# Substitutions in a nanobody against eukaryotic translation initiation factor 4C

The starting design is a 119-residue nanobody that finds no well-defined position on its target, eukaryotic translation initiation factor 4C. Every structure and binding effect described here is computed, and nothing has been measured.

Target sequence: KPSGKGGKNRRRGKNENESEKRELVFKEDGQEYAQVIKMLGNGRLEAMCFDGVKRLCHIRGKLRKKVWINTSDIILVGLRDYQDNKADVILKYNADEARSLKAYGELPEHGEDHLSPGVQDQPG

Starting nanobody: QVKLEESGGGLVQAGRSLRLSCAASEHFSSIYKMGWFRQAPGKERESVAVILLGSGRTSYADSVKGRFTISRDNAKKTLYLQMNSLKPEDTAVYYCAATLRSGPFDISWGQGTQVTVSS

The two are predicted to dock like this:
């Protein structure tokens, strides 16, 4: 007699695939969210940190091998106590994670790009 | 761009308390973060306390932790800094700052309010 237990894979509403996704990481003391301004090569990038400071950020080789970081990506950086204009990249947020951070109020909106000529398509 | 107006500064004896206010021209729903900064004569402006208005998360300089509390009143569009156990070293011009959610890198500053702590 067939049962839902025998078809466990098809009944998993809380799918293990979803639970295997990494948890959203929020900034902590000594860390800051940032947006990549430009890639500098040799494991370095320049980012605008959301505390208002541009920083030269170092990307450890291990992370560089796992992810592609591009201009405009949202990243988490570790700030340095003794070098205020430098930081270390901790992780890159994917699009879903950045969207979640915005929904939590951790990141600002992208509203300014929406004020380009496309916004004026409405009759008026 | 947010217009900010600080008030509540003055002369106060060490060990006493003072509450600063900062009235904003924009509803807090359009503001990404606000904070208090201070600048003592001959020193660089430094961060004192910051709040992310969407999430409510706060941060404080080590020198003021446990003594200062940042808070807000959304209805009044006003940010506060409660300063307890004041020390002469807290003497400075205190500035309110804000960034809009639509333009987070453009910082709006108030004109500042003087706090003087006498021994």
């Amino acid at each position: 007699k067939p049962s839902g237990k025998g078809g466990k894979n098809r009944r998993r509403g809380k799918n293990e695939n979803e639970s295997e996704k990494r948890e959203l990481v929020f900034k902590e003391d000594g860390q800051e969210y940032a947006q990549v301004i430009k890639m500098l090569g040799n494991g370095r990038l320049e980012a605008m940190c959301f505390d208002g400071v541009k920083r030269l950020c170092h990307i450890r080789g291990k992370l560089r091998k796992k992810v592609w970081i591009n201009t405009s990506d949202i990243i988490l950086v570790g700030l340095r106590d003794y070098q205020d204009n430098k930081a270390d990249v901790i992780l890159k947020y994917n699009a879903d994670e950045a969207r979640s951070l915005k929904a939590y109020g951790e990141l600002p909106e992208h509203g300014e790009d929406h004020l380009s000529p496309g916004v004026q398509d409405q009759p008026g | 761009q947010v217009k900010l107006e600080e008030s509540g500064g003055g002369l106060v004896q060490a060990g006493r308390s003072l509450r600063l206010s900062c009235a904003a021209s924009e509803h807090f729903s359009s503001i990404y973060k606000m904070g208090w900064f201070r600048q003592a004569p001959g020193k660089e402006r430094e961060s004192v306390a910051v709040i992310l208005l969407g999430s409510g998360r706060t941060s404080y300089a080590d020198s003021v932790k446990g003594r200062f509390t940042i808070s807000r009143d959304n209805a009044k569009k006003t940010l506060y800094l409660q300063m307890n156990s004041l020390k002469p070293e807290d003497t400075a011009v205190y500035y309110c700052a804000a960034t809009l959610r639509s333009g987070p890198f453009d910082i709006s500053w108030g004109q500042g309010t003087q706090v003087t702590v006498s021994s």

Residues are numbered sequentially along each chain, without an antibody numbering scheme. Each step makes one substitution in the baseline, meaning the best design so far, and is compared with it.

## Histidine in place of Gly54

What happens with histidine in place of the binder's Gly54, a CDR2 residue with no dependable contacts yet?

The variant is predicted to bind worse and is dropped. Its placement remains uncertain, so contacts cannot explain the loss.

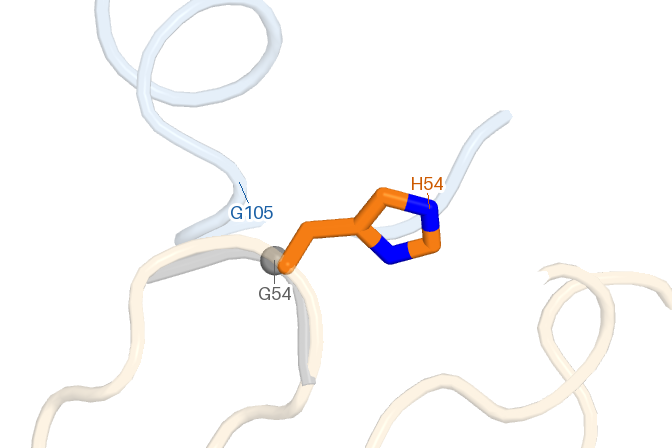
Histidine in place of Gly54, near target Gly105, with the old residue gray, the new one orange and the target blue. Throughout, dashed lines are the polar contacts of just the one model drawn; the discussion ignores those that don't recur across predictions.

## Methionine in place of Tyr32

The binder's Tyr32, in CDR1, likewise has no known partners. How does methionine fare in its place?

Predicted affinity falls, and tyrosine stays. A flexible chain replaces the aromatic ring, but with neither design settled on the target, the cause is unclear.

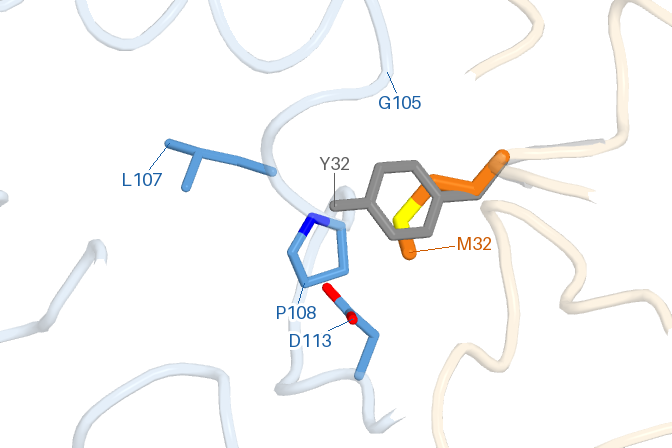
Methionine in place of Tyr32, with the old binder laid onto the new pose near target Gly105, Leu107, Pro108 and Asp113.

## Lysine in place of Gly103

What does lysine do in place of the binder's Gly103, a CDR3 residue whose contacts are also undefined?

It brings a predicted gain and joins the baseline. The nanobody now takes a defined position, although Lys103 makes no lasting contact with the target. The benefit may be indirect: replacing glycine restricts the backbone and could steady the loop.

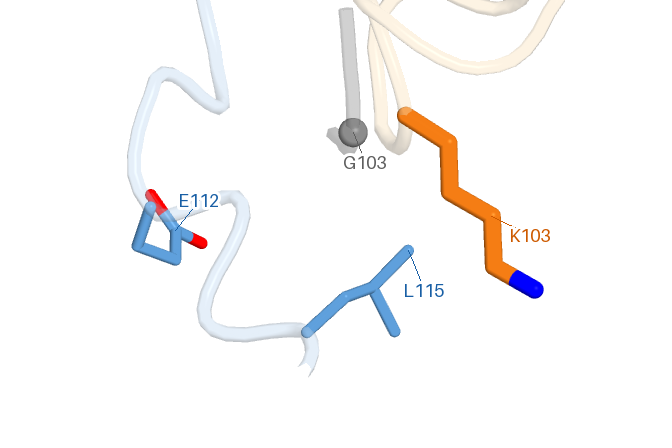
Lysine in place of Gly103, with target Glu112 and Leu115.

## Tyrosine in place of Ser55

In CDR2, the binder's Ser55 now rests against target Gly105 and Glu106 and hydrogen-bonds to the latter. What follows from tyrosine in its place?

The predicted effect is negative, so serine is kept. The nanobody no longer has a reliable placement. Tyrosine also has a hydroxyl, but carries it on a large ring that probably fits poorly so close to the target's backbone.

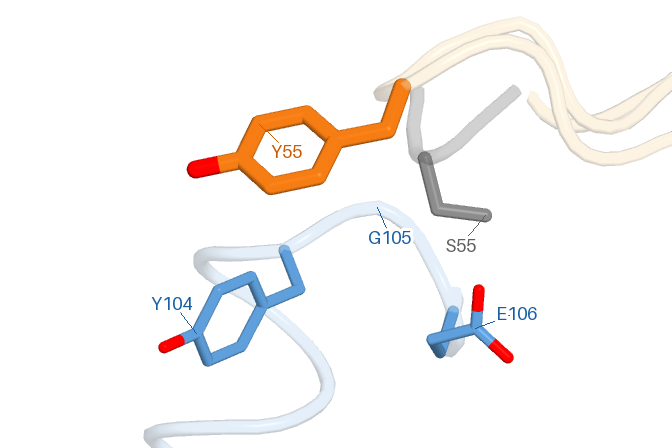
Tyrosine in place of Ser55, with target Tyr104, Gly105 and Glu106.

## Histidine in place of Tyr32

The binder's Tyr32 lies against target Phe50, Glu106, Leu107 and Pro108, with a hydrogen bond to the Glu106 backbone. How does histidine compare?

It comes out far behind in the prediction and is discarded. The binding position becomes uncertain. A smaller, more polar ring may be unable both to cover this largely nonpolar patch and to reach the backbone.

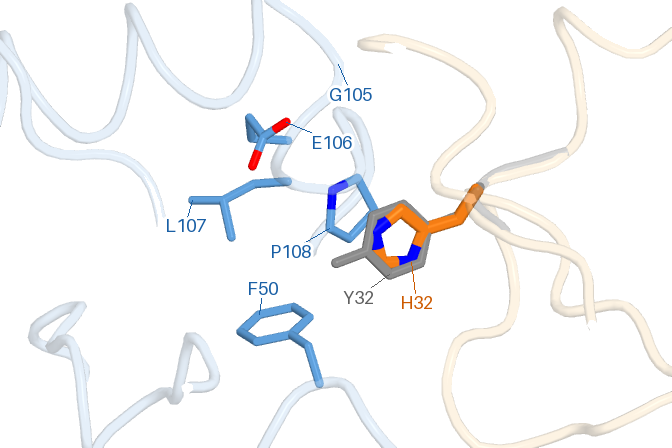
Histidine in place of Tyr32, laid onto the earlier design's pose beside target Phe50 and Gly105 through Pro108.

## Glutamine in place of Arg101

The binder's Arg101, in CDR3, only grazes target Leu107, Pro108, Glu109 and His110. What is the effect of glutamine in its place?

Predicted affinity rises sharply, and Gln101 enters the baseline alongside Lys103. It forms a hydrogen bond to the backbone of target Glu109. The shorter, neutral amide seems to suit this loop, offering a specific bond where arginine has only glancing contact.

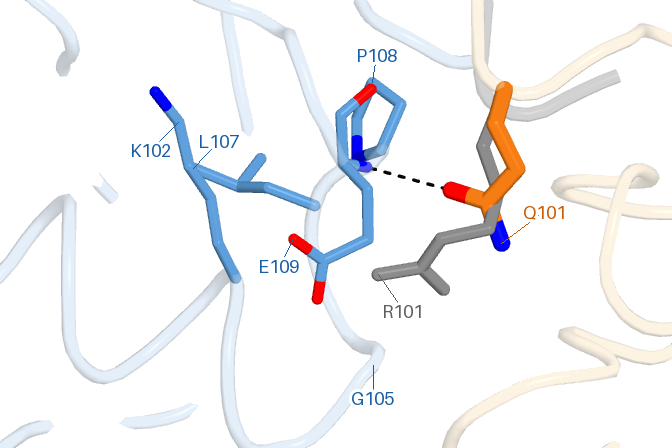
Glutamine in place of Arg101, with target Lys102, Gly105, Leu107, Pro108 and Glu109.

## Phenylalanine in place of Lys103

What about phenylalanine in place of the binder's Lys103, which has no persistent partner on the target?

Predicted binding is essentially unchanged, and lysine remains. Phenylalanine finds no regular partner either, while the binder's Phe105 loses contact with target Leu115. That such different side chains perform alike suggests the earlier gain owes more to removing glycine than to adding charge.

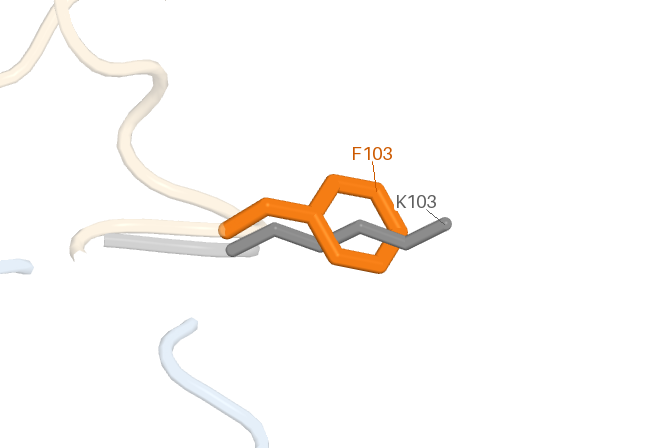
Phenylalanine in place of Lys103, with no target residue close enough to be drawn.

## Phenylalanine in place of Tyr32

In this baseline, the binder's Tyr32 touches target Glu106, Leu107 and Pro108 and bonds to the Glu106 backbone. What happens with phenylalanine, which lacks its hydroxyl?

The result is a predicted loss, and the substitution is set aside. The ring still meets the same residues, but the hydrogen bond disappears, as does the contact between binder Phe105 and target Leu115. The ring appears sufficient to hold the nanobody in position, with the hydroxyl adding a useful anchor.

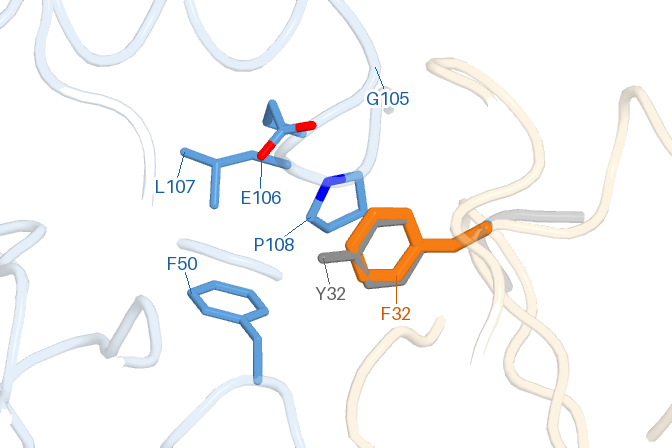
Phenylalanine in place of Tyr32, with target Phe50 and Gly105 through Pro108.

## Leucine in place of Gln101

How does the design respond to leucine in place of the binder's Gln101, which hydrogen-bonds to the backbone of target Glu109?

It is predicted to bind much worse, so glutamine stays. Leucine leans on target Pro108 but cannot make the side-chain hydrogen bond, and binder Ser55 stops packing against target Glu106. Nonpolar contact seems a poor exchange for pairing with an exposed backbone group.

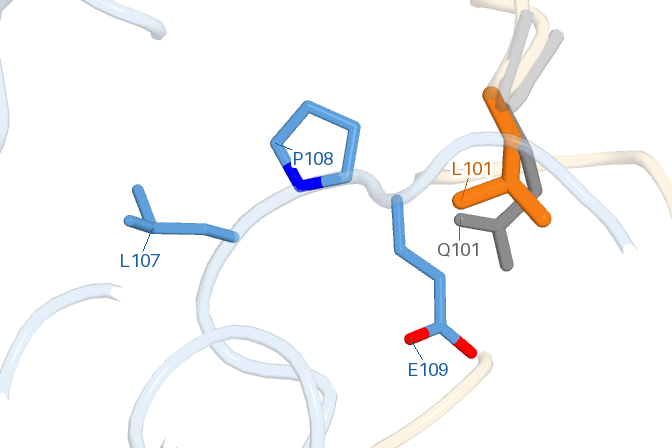
Leucine in place of Gln101, with target Leu107, Pro108 and Glu109.

## Leucine in place of Pro104

The binder's Pro104, in CDR3, sits against target Pro108. What does leucine do in its place?

The predicted effect is strongly negative, and proline is retained. Leucine touches target Phe50 and Leu115 as well as Pro108, and binder Phe105 gains contact with target Gly52. These additions do not explain the loss. Proline's rigid ring may hold CDR3 in a shape that matters more than extra packing.

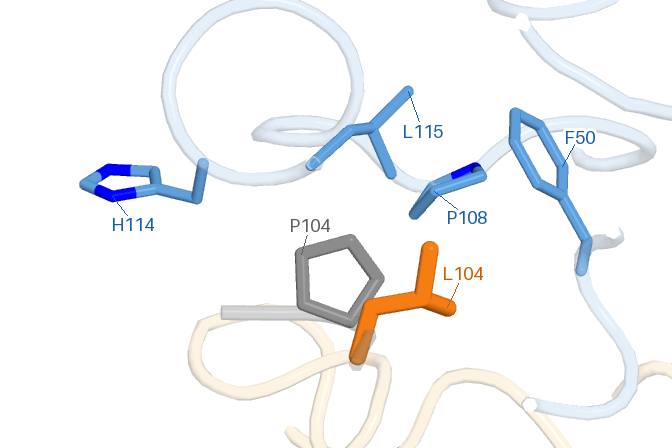
Leucine in place of Pro104, with target Phe50, Pro108, His114 and Leu115.

## Lysine in place of Tyr32

What comes of lysine in place of the binder's Tyr32, with its packing against target Glu106, Leu107 and Pro108 and its bond to the Glu106 backbone?

Predicted affinity drops steeply, and the baseline stands. The variant has no settled position. Although lysine could in principle pair with the target's glutamate, a flexible, charged chain is probably a poor substitute for a flat ring over leucine and proline.

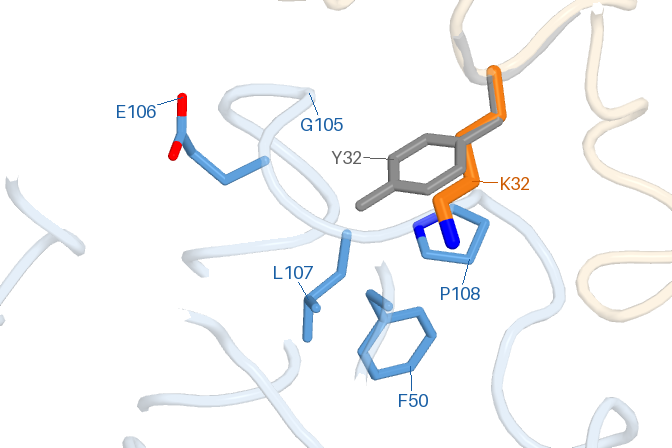
Lysine in place of Tyr32, laid onto the earlier design's pose beside target Phe50 and Gly105 through Pro108.

## Glutamate in place of Tyr32

How does glutamate fare in place of the binder's Tyr32, facing that same target stretch from Glu106 to Pro108?

It gives a large predicted loss and is not kept. Again the placement is unreliable. Repulsion from target Glu106 may contribute, but since both charges fare badly, the missing ring and hydroxyl are the likelier shared cause.

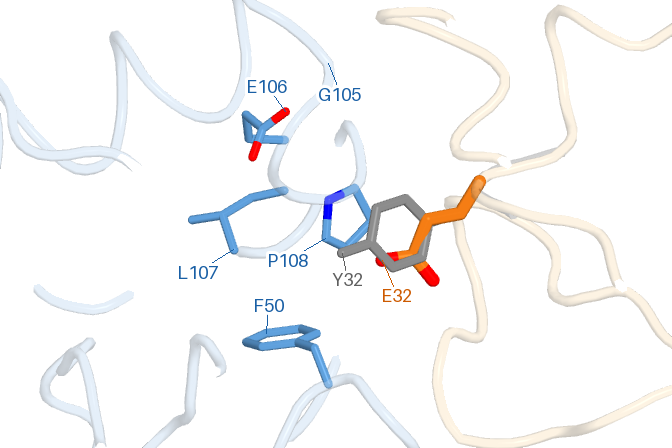
Glutamate in place of Tyr32, laid onto the earlier design's pose beside target Phe50 and Gly105 through Pro108.

## Aspartate in place of Gln101

What happens with aspartate in place of the binder's Gln101, the partner of the target's Glu109 backbone?

The variant comes out behind in the prediction, leaving glutamine in the baseline. Aspartate touches target Pro108 and hydrogen-bonds to the backbones of Glu109 and His110 and to the His110 side chain. Its own backbone bonds to that of target Gly111, while binder Phe105 loses target Leu115. The cost of placing a negative charge against an acidic loop may outweigh the added bonds.

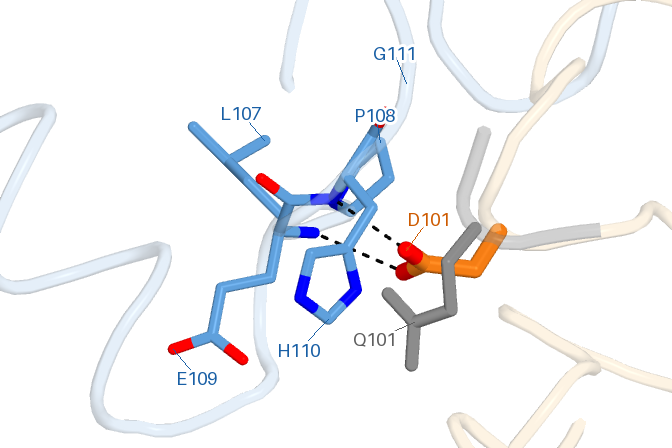
Aspartate in place of Gln101, with target Leu107, Pro108, Glu109, His110 and Gly111.

## Arginine in place of Lys33

In CDR1, the binder's Lys33 hydrogen-bonds to the backbone of target Phe50. What does arginine do in its place?

The design is predicted to bind better, and Arg33 is carried forward. It keeps that bond, adds one to the backbone of target Asp51 and packs against that residue. Binder Arg57 also gains contact with target Lys27. Arginine's broad tip, with several hydrogen-bond donors, probably spans neighboring backbone carbonyls better than lysine's single amine.

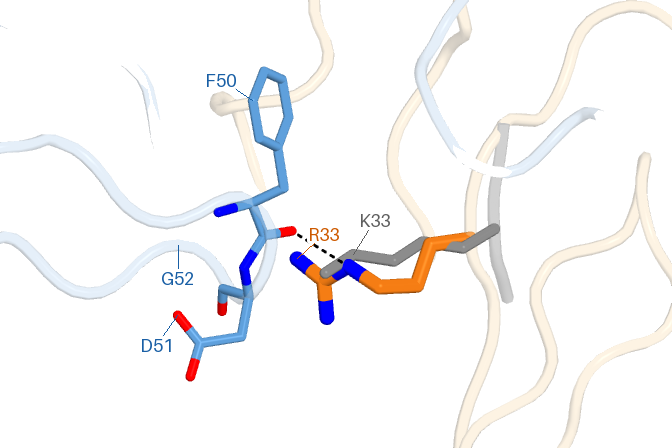
Arginine in place of Lys33, with target Phe50, Asp51 and Gly52.

## Lysine in place of Ser102

The binder's Ser102, in CDR3, just brushes target His110. How does lysine compare in its place?

Predicted affinity holds about level, and serine is kept. Lysine makes no consistent target contact, which suggests that this side chain contributes little to the interface.

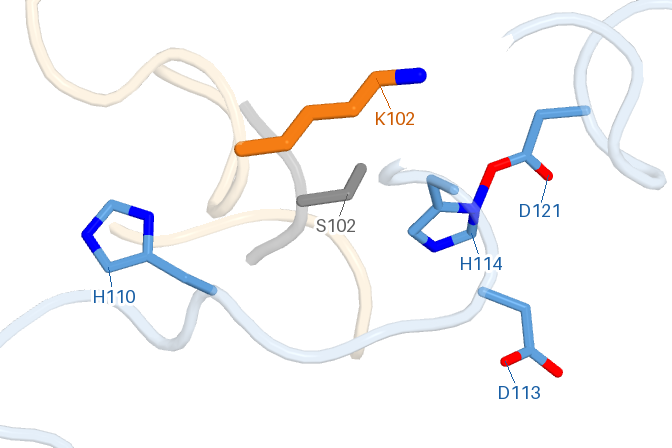
Lysine in place of Ser102, with target His110, Asp113, His114 and Asp121.

## The resulting design

The best design overall has arginine in place of Lys33, glutamine in place of Arg101 and lysine in place of Gly103. It is predicted to bind far better than the start, with a confidently modelled interface.

Final nanobody: QVKLEESGGGLVQAGRSLRLSCAASEHFSSIYRMGWFRQAPGKERESVAVILLGSGRTSYADSVKGRFTISRDNAKKTLYLQMNSLKPEDTAVYYCAATLQSKPFDISWGQGTQVTVSS

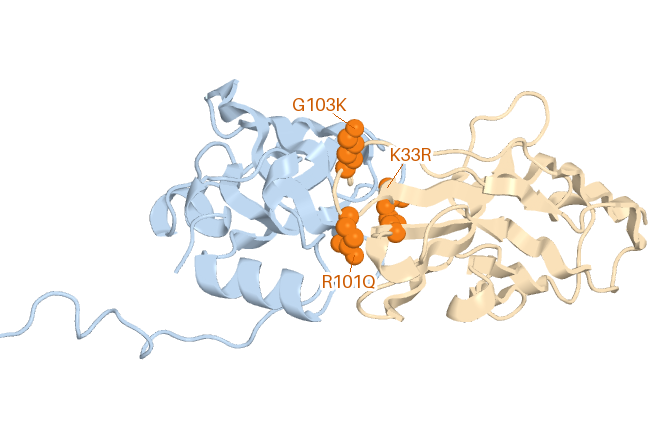
The whole final complex, with the target pale blue, the binder pale orange and the side chains that differ from the start as orange spheres.

## What this target wants from a binder

The predictions favor nonpolar packing around target Phe50 and Pro108, bordered by hydrogen bonds to loop backbones. Binder position 32 calls for tyrosine, whose ring covers target Phe50, Leu107 and Pro108 while it bonds to the Glu106 backbone. Position 33 favors arginine, reaching the backbones of target Phe50 and Asp51. Position 101 favors glutamine, a neutral polar partner for the target's Glu109 backbone.

In CDR3, binder Pro104 rests on target Pro108 and His114, and binder Phe105 on target Met48, Phe50 and His114. In CDR2, binder Leu52, the small Ser55 and Arg57 surround target Glu106, with Arg57 forming a salt bridge. Binder Lys65, in the framework, forms another with target Asp29. Among these binder residues, only Pro104 and Ser55 are tested by substitution.

The predictions argue against replacing binder Tyr32 or Pro104, adding bulk at 55, putting histidine at 54, or using a charged or purely nonpolar side chain at 101. Binder positions 102 and 103 appear more tolerant, though glycine at 103 is disfavored. More contacts alone do not ensure a predicted gain.